Designing a minibinder for DndB

The target is the DNA sulfur modification protein DndB, from Nostocales, possibly a single domain of it: MLSNALANCLNKFFFECNDTRYISEADVNTLTSSELKRFKDECLLGVSVGLEVLGRLLHFTYDKNRNYFDEAKISQLAQIGWTKNNEIWVNNLIRLDQNPKNPNKPYKLSTGANAVIDGVRRVKDKLGWV

The starting binder has 77 residues: MKRKLSKEESDEILKKYLKIIQEIADENGLLPAFAIFIVGISIMDEDGNVIEGLSRDELVEIFIEEMKKFVKSFLNS

A model of the two together, with the target as the first chain:
């Protein structure tokens, strides 16, 4: 259903991303609910809007002339820091919650299209992508 | 109906779902880790409790819906 090129791209990204590696390397039989909860609490990629941001950014790694994803750009993307407390996401996807109902979730997530667009632009700017 | 699951109950349900998720990934040529990310968003509630009673068909629907969103994001950038 997905092309082999896209599948290879996603595998490279999730293997190289420090913030997702403990999920990517987990044995299906050993991943616990506590580990999954921690992932969803701490990592932008544990929520739907984070995957939307990733999808949009992977678009800019794709070389349609070669039907190939630029491996150097994928590696850059994997290294930006995908935790919710990363400064990249401040005032676009993430706002600090001054009175959190759960002290382990000190963040409020914005899921609107403008927040996604702003987050994508911040990453492109940080990485020098045009 | 909705009760608080023990850690052991949650882990057991998650293990069942992860086996199904691995099958879904294999059927779609994806590494299991990516299918876990796609489906995992929807199988755990806000408080970290694994959602009970999801059938294989429901897990497939979750995967398809989230995959459509991801593909749309990739294509529409």
């Amino acid at each position: 259903m997905l092309s082999n090129a896209l599948a290879n791209c996603l595998n490279k990204f999730f293997f190289e991303c420090n913030d997702t590696r403990y999920i990517s390397e987990a044995d299906v039989n050993t991943l616990t609910s506590s580990e999954l909860k921690r992932f969803k609490d701490e990592c932008l990629l544990g929520v739907s809007v984070g995957l939307e941001v990733l999808g949009r950014l992977l678009h800019f790694t794709y070389d349609k002339n070669r039907n190939y994803f630029d491996e150097a750009k994928i590696s850059q993307l994997a290294q930006i820091g995908w935790t919710k407390n990363n400064e990249i996401w401040v005032n676009n996807l993430i706002r600090l919650d001054q009175n959190p109902k759960n002290p382990n979730k000190p963040y409020k997530l914005s899921t609107g299209a403008n927040a996604v667009i702003d987050g994508v632009r911040r990453v492109k700017d940080k990485l020098g992508w045009v | 109906m909705k009760r608080k699951l023990s850690k052991e109950e949650s882990d057991e349900i998650l293990k069942k779902y992860l086996k199904i998720i691995q099958e879904i990934a294999d059927e779609n040529g994806l590494l299991p880790a990516f299918a876990i990310f796609i489906v995992g968003i929807s199988i755990m509630d806000e408080d970290g409790n694994v959602i009970e009673g999801l059938s294989r068909d429901e897990l497939v629907e979750i995967f398809i819906e989230e995959m459509k969103k991801f593909v749309k994001s990739f294509l529409n950038s």

The site is largely helical. The binder's first helix lies against target Val28 through Ser33, its second meets a hydrophobic patch including target Phe14, Ile23 and Phe39, and its third runs along target Gly55 and His59. All structures and binding effects here come from computation, not measurement. Mutations are always in the binder, and each design is compared with the incumbent, the best so far.

Design 1. What happens with histidine in place of Leu14, glutamine in place of Glu46 and tryptophan in place of Ser77? Leu14 touches target Thr32 and Ser33, Glu46 makes a backbone hydrogen bond to target Lys105, and Ser77 meets target Arg56, His59 and Phe60. Prediction: the design ranks worse. His14 keeps only Ser33, the other two new residues merely graze the target, and binder Asp11 loses some of its hold. The loosening is too widespread to blame on one mutation.

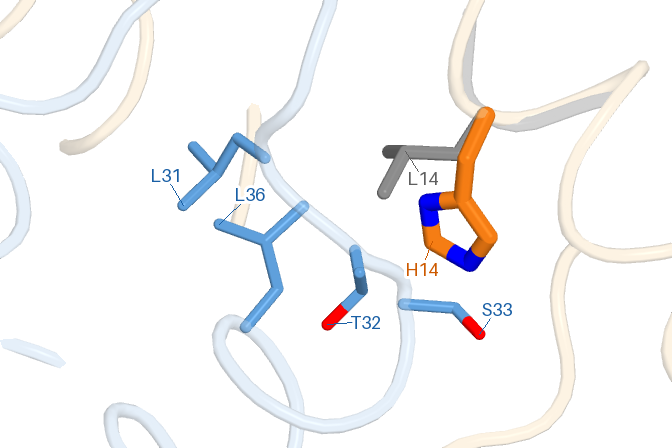
Histidine in place of Leu14 near target Thr32 and Ser33, with the old side chain gray, the new one orange and target residues blue. These views use one predicted model apiece and draw its polar contacts as dashes; the discussion ignores those that don't recur across predictions.

Design 2. How about tyrosine in place of Leu14, alanine in place of Asp47 and lysine in place of Ser73? Leu14 rests on target Thr32 and Ser33, Asp47 grazes target Lys37 and Lys105, and Ser73 meets target Glu52 and Gly55. Prediction: it ranks far worse. No reliable binding arrangement emerges, so contacts cannot explain the result.

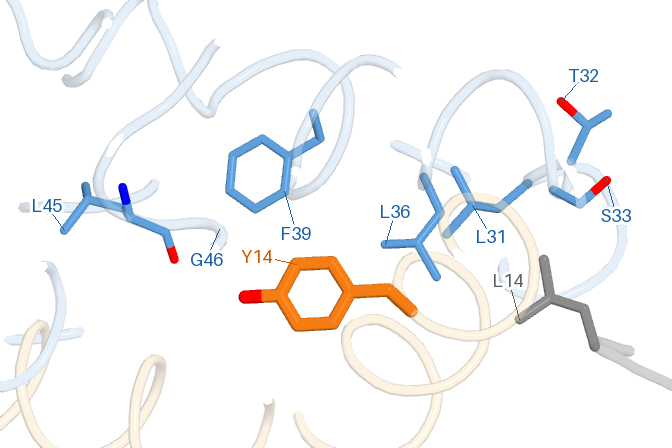
Tyrosine in place of Leu14, overlaid on the earlier pose near target Leu31, Thr32, Ser33 and Leu36.

Design 3. What comes of isoleucine in place of Gln22, leucine in place of Ile41 and glutamine in place of Asn76? Gln22 and Asn76 brush target Val28 and Arg56, respectively. Ile41 touches target Val47, Ser48 and Leu51, with a backbone hydrogen bond to Lys40. Prediction: affinity is about the same. Leu41 keeps Val47 and Leu51 and adds Gly46, but loses Ser48 and the bond. Ile22 has no lasting contact, while Gln76 hydrogen-bonds to Arg56. Gains and losses may cancel.

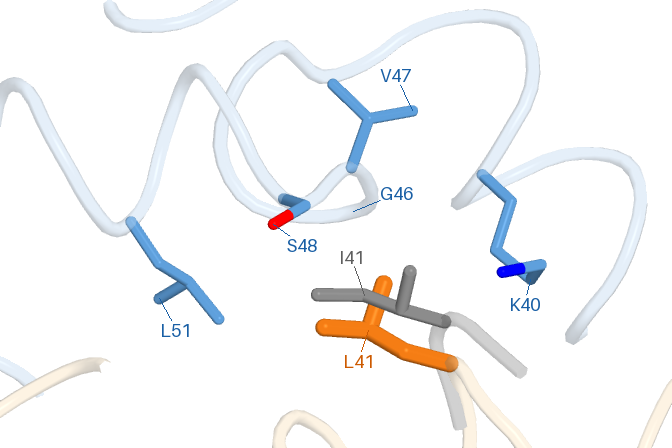
Leucine in place of Ile41, with target Lys40, Gly46, Val47, Ser48 and Leu51.

Design 4. What about valine in place of Ile38, tyrosine in place of Phe70 and threonine in place of Ser73? Ile38 just reaches target Leu51, Phe70 lies against target Leu10, Leu54 and Gly55, and Ser73 meets target Glu52 and Gly55. Prediction: the design binds worse. Tyr70 trades Leu54 for Leu51, Thr73 trades Glu52 for Arg56, and Val38 stays marginal. A hydroxyl may sit poorly among leucines, though that mutation is not isolated.

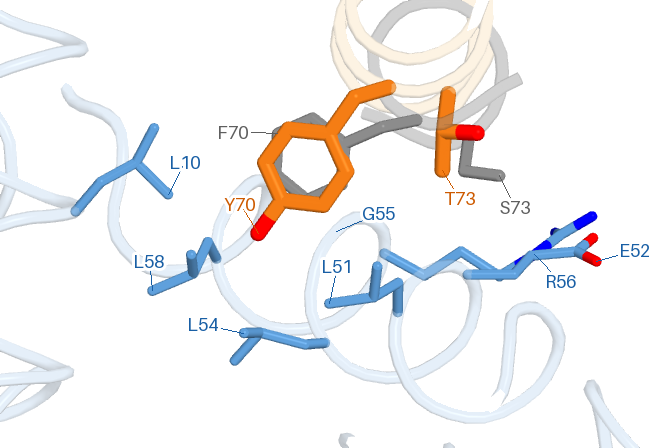
Tyrosine in place of Phe70 and threonine in place of Ser73, near target Leu10, Glu52, Leu54 and Gly55.

Design 5. What follows from alanine in place of Asp47, aspartate in place of Glu66 and leucine in place of Phe70? Asp47 skims target Lys37 and Lys105, Glu66 hydrogen-bonds to target Ser48, and Phe70 touches target Leu10, Leu54 and Gly55. Prediction: affinity decreases sharply. The binder has no dependable placement. Ala47 also appears in design 2, which makes it a suspect without establishing a cause.

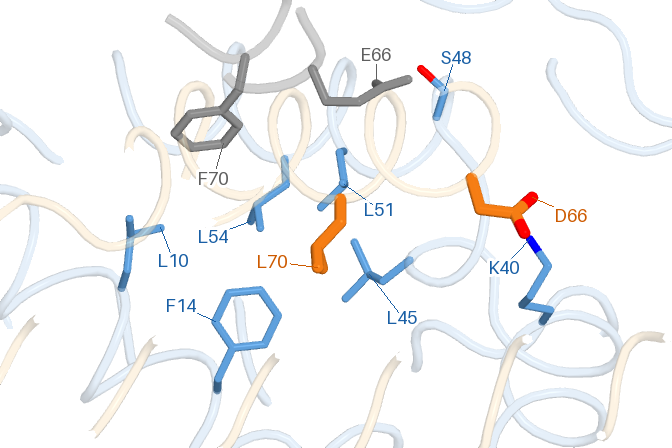
Leucine in place of Phe70 and aspartate in place of Glu66, overlaid on the earlier pose near target Leu10, Ser48 and Leu54.

Design 6. What does isoleucine in place of Phe37 do? The ring sits in the second helix, against target Phe14, Thr20, Ile23 and Phe39. Prediction: the design ranks far better and becomes the incumbent. Ile37 keeps all those partners and adds target Leu51. Binder Leu30 gains target Leu10, and the backbone hydrogen bond to target Lys40 passes from binder Ile41 to Gly40. A compact, branched side chain probably fits this hydrophobic pocket better than a ring, letting the helix settle.

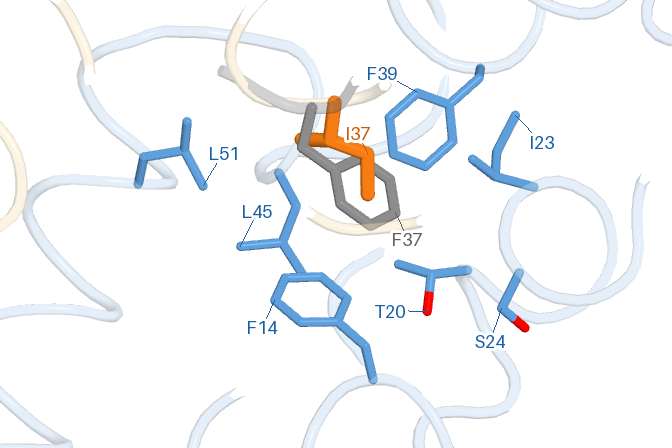
Isoleucine in place of Phe37, among target Phe14, Thr20, Ile23, Phe39 and Leu51.

Design 7. How does the incumbent respond to glycine in place of Ala33, leucine in place of Ile37 and threonine in place of Ser77? Ala33 touches target Ile23 and Ser24, Ile37 fills its pocket, and Ser77 meets target His59 and Phe60. Prediction: affinity decreases. Gly33 hardly reaches its partners, Leu37 exchanges target Thr20 and Ile23 for Leu45, and Thr77 exchanges Phe60 for Arg56. Thinner packing around Ile23 may be responsible, and glycine can also destabilize a helix.

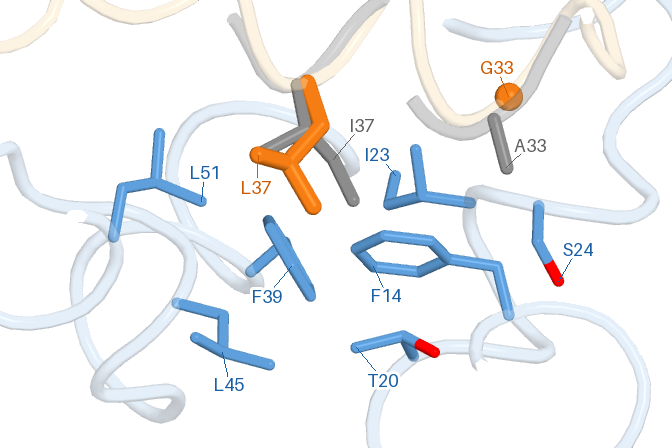
Leucine in place of Ile37 and glycine in place of Ala33, near target Thr20, Ile23, Ser24 and Leu45.

Design 8. What about glutamine in place of both Leu31 and Ser73, with histidine in place of Phe74? Leu31 meets target Asn11, Ser73 touches target Glu52 and Gly55, and Phe74 lies against target Leu58, His59 and Phe69. Prediction: this one ranks worse. Gln31 keeps Asn11, and Gln73 adds a hydrogen bond to target Arg56. His74 swaps Leu58 for target Tyr62. A polar ring may suit this hydrophobic spot poorly, although the other mutations could contribute.

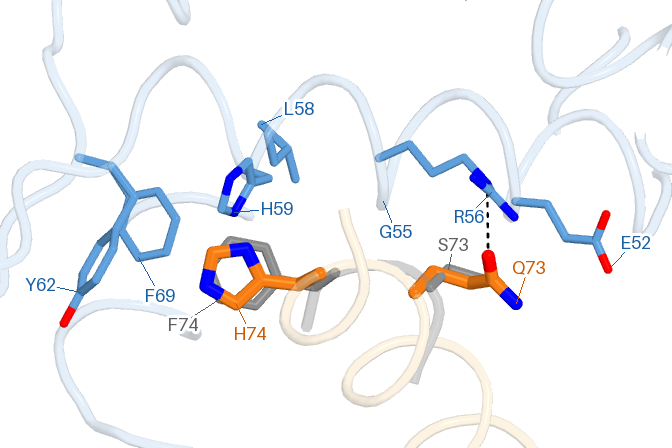
Histidine in place of Phe74 and glutamine in place of Ser73, near target Arg56, Leu58, His59 and Phe69.

Design 9. What happens with lysine in place of Ile37? The isoleucine touches target Phe14, Thr20, Ile23, Phe39 and Leu51. Prediction: the design binds far worse. Lys37 loses Leu51, keeps the rest and hydrogen-bonds to target Ser24. That bond probably cannot repay the cost of burying a charge among hydrophobic side chains.

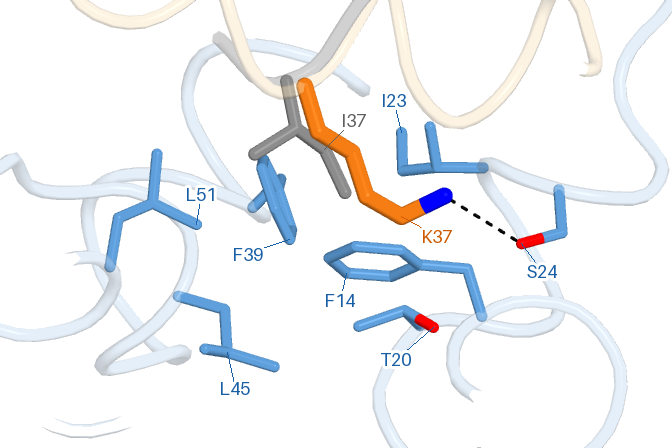
Lysine in place of Ile37, with target Phe14, Ile23, Ser24, Phe39 and Leu51.

Design 10. How about isoleucine in place of Leu31, tyrosine in place of Ile36 and methionine in place of Phe70? Leu31 meets target Asn11 and Ile36 meets target Ile23, while Phe70 now spans target Leu10, Leu51, Leu54 and Gly55. Prediction: affinity goes down. Ile31 adds target Phe14 and Tyr36 adds target Leu31 and Leu36, but Met70 retains only Leu10 and the binder's first helix sheds contacts. Those losses plausibly outweigh the gains.

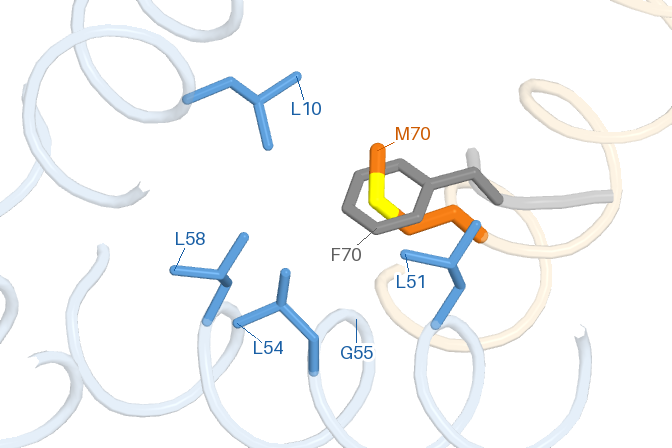
Methionine in place of Phe70, with target Leu10, Leu51, Leu54, Gly55 and Leu58.

Design 11. What comes of methionine in place of Gln22, phenylalanine in place of Ile37 and tyrosine in place of Phe70? Gln22 now rests on target Val28, Ile37 occupies its pocket, and Phe70 touches target Leu10, Leu51, Leu54 and Gly55. Prediction: the design ranks far worse. Met22 keeps Val28, Phe37 trades Leu51 for target Ser24, and Tyr70 gains target Leu6 and Leu58 but loses Leu54. Reversing design 6 probably accounts for much of the drop.

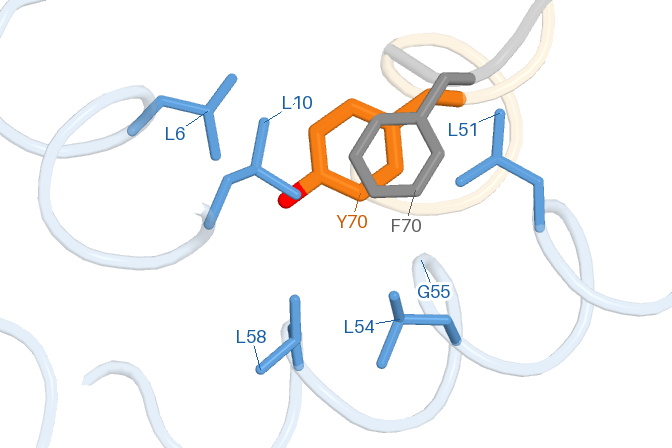
Tyrosine in place of Phe70, with target Leu6, Leu10, Leu51, Leu54, Gly55 and Leu58.

Design 12. What follows from lysine in place of Ser10, threonine in place of Leu31 and leucine in place of Phe74? Ser10 grazes target Ser33, Leu31 touches target Asn11, and Phe74 meets target Leu58, His59 and Phe69. Prediction: it binds better, and all three mutations enter the incumbent. Lys10 remains peripheral, Thr31 preserves the backbone hydrogen bond to Asn11, and Leu74 keeps its partners while adding target Leu6. Binder Ala33 also gains target Phe14. The packing may be snugger, but no single mutation can take the credit.

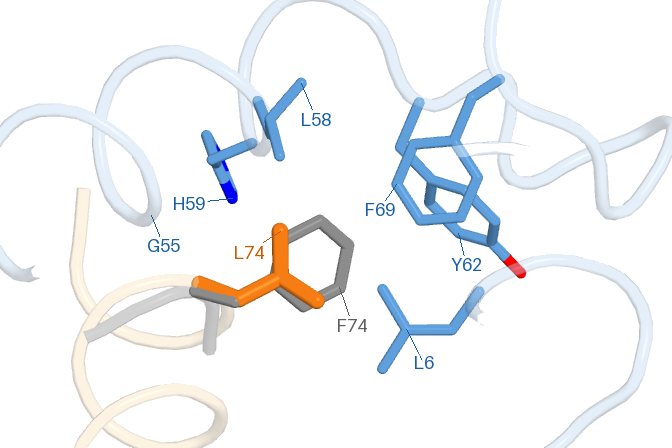
Leucine in place of Phe74, with target Leu6, Leu58, His59 and Phe69.

Design 13. What does lysine in place of Gln22 change? The glutamine, in the first helix, touches target Val28. Prediction: the ranking holds about steady. Lys22 keeps that contact, probably through its carbon chain, leaving the charge in solvent.

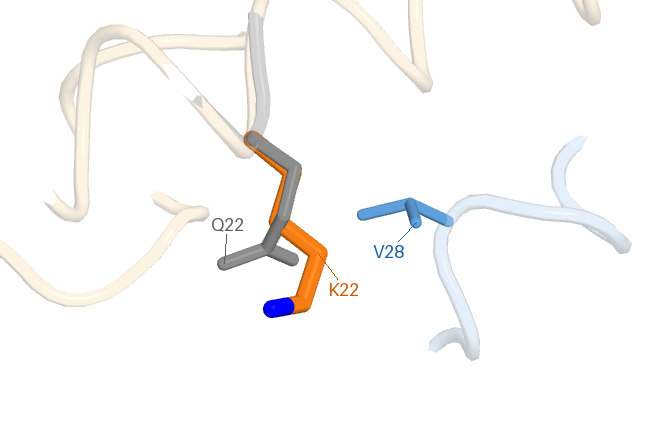
Lysine in place of Gln22, beside target Val28.

Design 14. How about isoleucine in place of Leu30, leucine in place of Phe70 and glutamine in place of Asn76? Leu30 lies against target Leu2, Ala7 and Leu10, Phe70 covers target Leu10, Leu51, Leu54 and Gly55, and Asn76 brushes target Arg56. Prediction: affinity decreases. Ile30 only skims the surface, Leu70 keeps just Leu10, and Gln76 remains marginal. Lost hydrophobic packing at positions 30 and 70 is the likely reason.

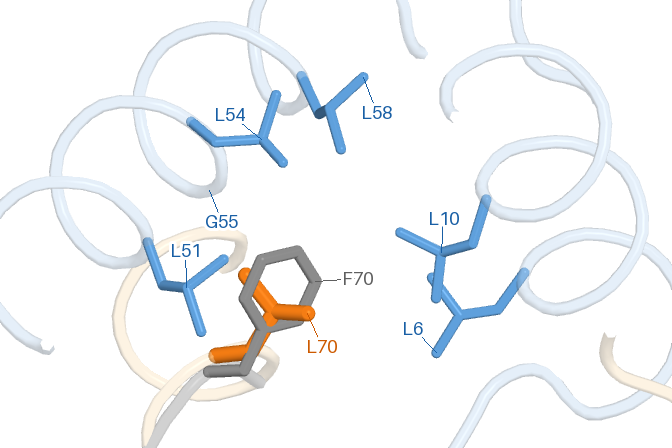
Leucine in place of Phe70, with target Leu10, Leu51, Leu54 and Gly55.

Design 15. What happens with serine in place of Glu66? In the incumbent, this third-helix glutamate only grazes target Ser48. Prediction: the design binds about as well. Ser66 makes no persistent contact, suggesting that the glutamate contributes little here.

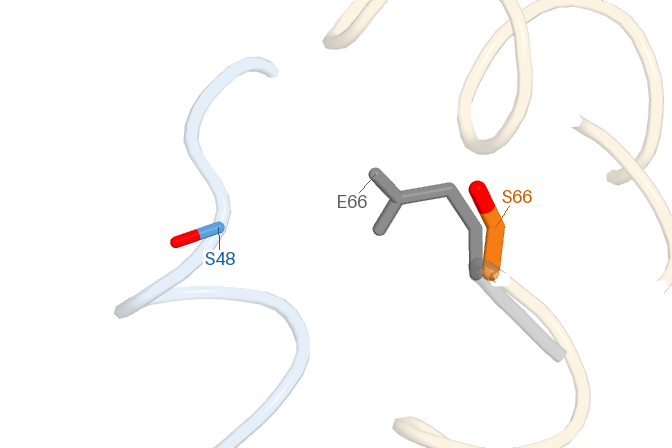
Serine in place of Glu66, near target Ser48.

Design 16. What about valine in place of Leu74? The leucine touches target Leu6, Leu58, His59 and Phe69, with a backbone hydrogen bond to His59. Prediction: affinity is essentially unchanged. Val74 keeps Phe69 and the bond, and gains target Gly55 while giving up the other packing. Binder Phe70 picks up Leu58, perhaps compensating. The Leu6 contact therefore looks dispensable.

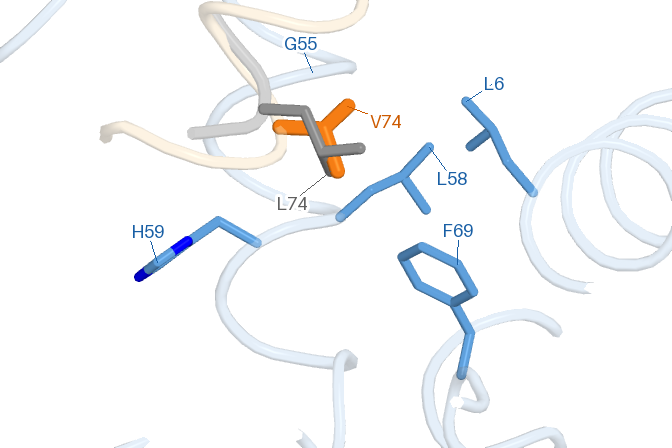
Valine in place of Leu74, with target Leu6, Gly55, Leu58, His59 and Phe69.

Design 17. What does glutamine in place of Lys19 do? This first-helix lysine has no consistent partner on the target. Prediction: the design ranks about the same. Gln19 has none either, as expected for a position outside the interface.

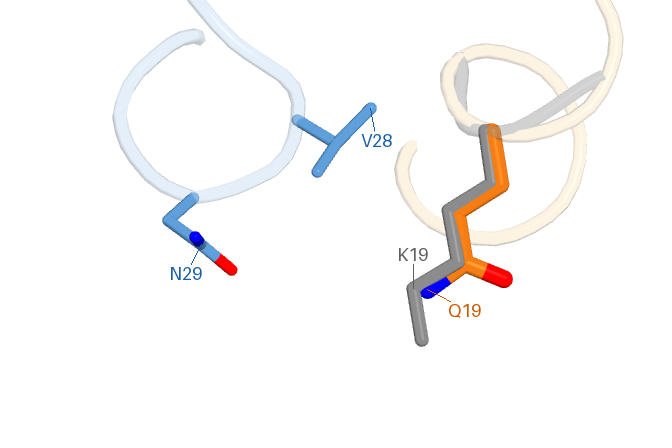
Glutamine in place of Lys19, with target Val28 and Asn29.

The best overall is design 12, carrying Lys10, Thr31, Ile37 and Leu74. It ranks far better than the start and has a confidently predicted interface: MKRKLSKEEKDEILKKYLKIIQEIADENGLTPAFAIIIVGISIMDEDGNVIEGLSRDELVEIFIEEMKKFVKSLLNS

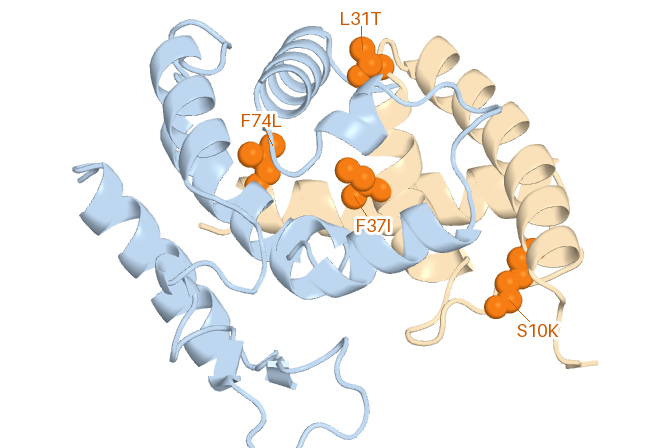
The final complex, with the target pale blue, the binder pale orange and side chains that differ from the start as orange spheres.

What does this target want? The predictions favor hydrophobic side chains of the proper shape, most clearly isoleucine at binder position 37, among target Phe14, Thr20, Ile23, Phe39 and Leu51. They disfavor phenylalanine or lysine there. At binder position 70 they favor keeping phenylalanine against target Leu10 and Leu54: every design replacing it ranks worse, though always with other mutations present. Position 74 accepts leucine or valine beside target Phe69.

Binder Leu14, Leu30, Ala33, Phe34, Ile41 and Met44 supply further modelled packing. Polar anchors include binder Asp11 to target Ser33, and backbone hydrogen bonds from binder positions 31 and 74 to target Asn11 and His59. Binder positions 19, 22 and 66 tolerate the polar swaps tried. Overall, the predictions favor preserving the hydrophobic core, avoiding buried charge even when it brings a hydrogen bond and, more tentatively, leaving binder Asp47 alone.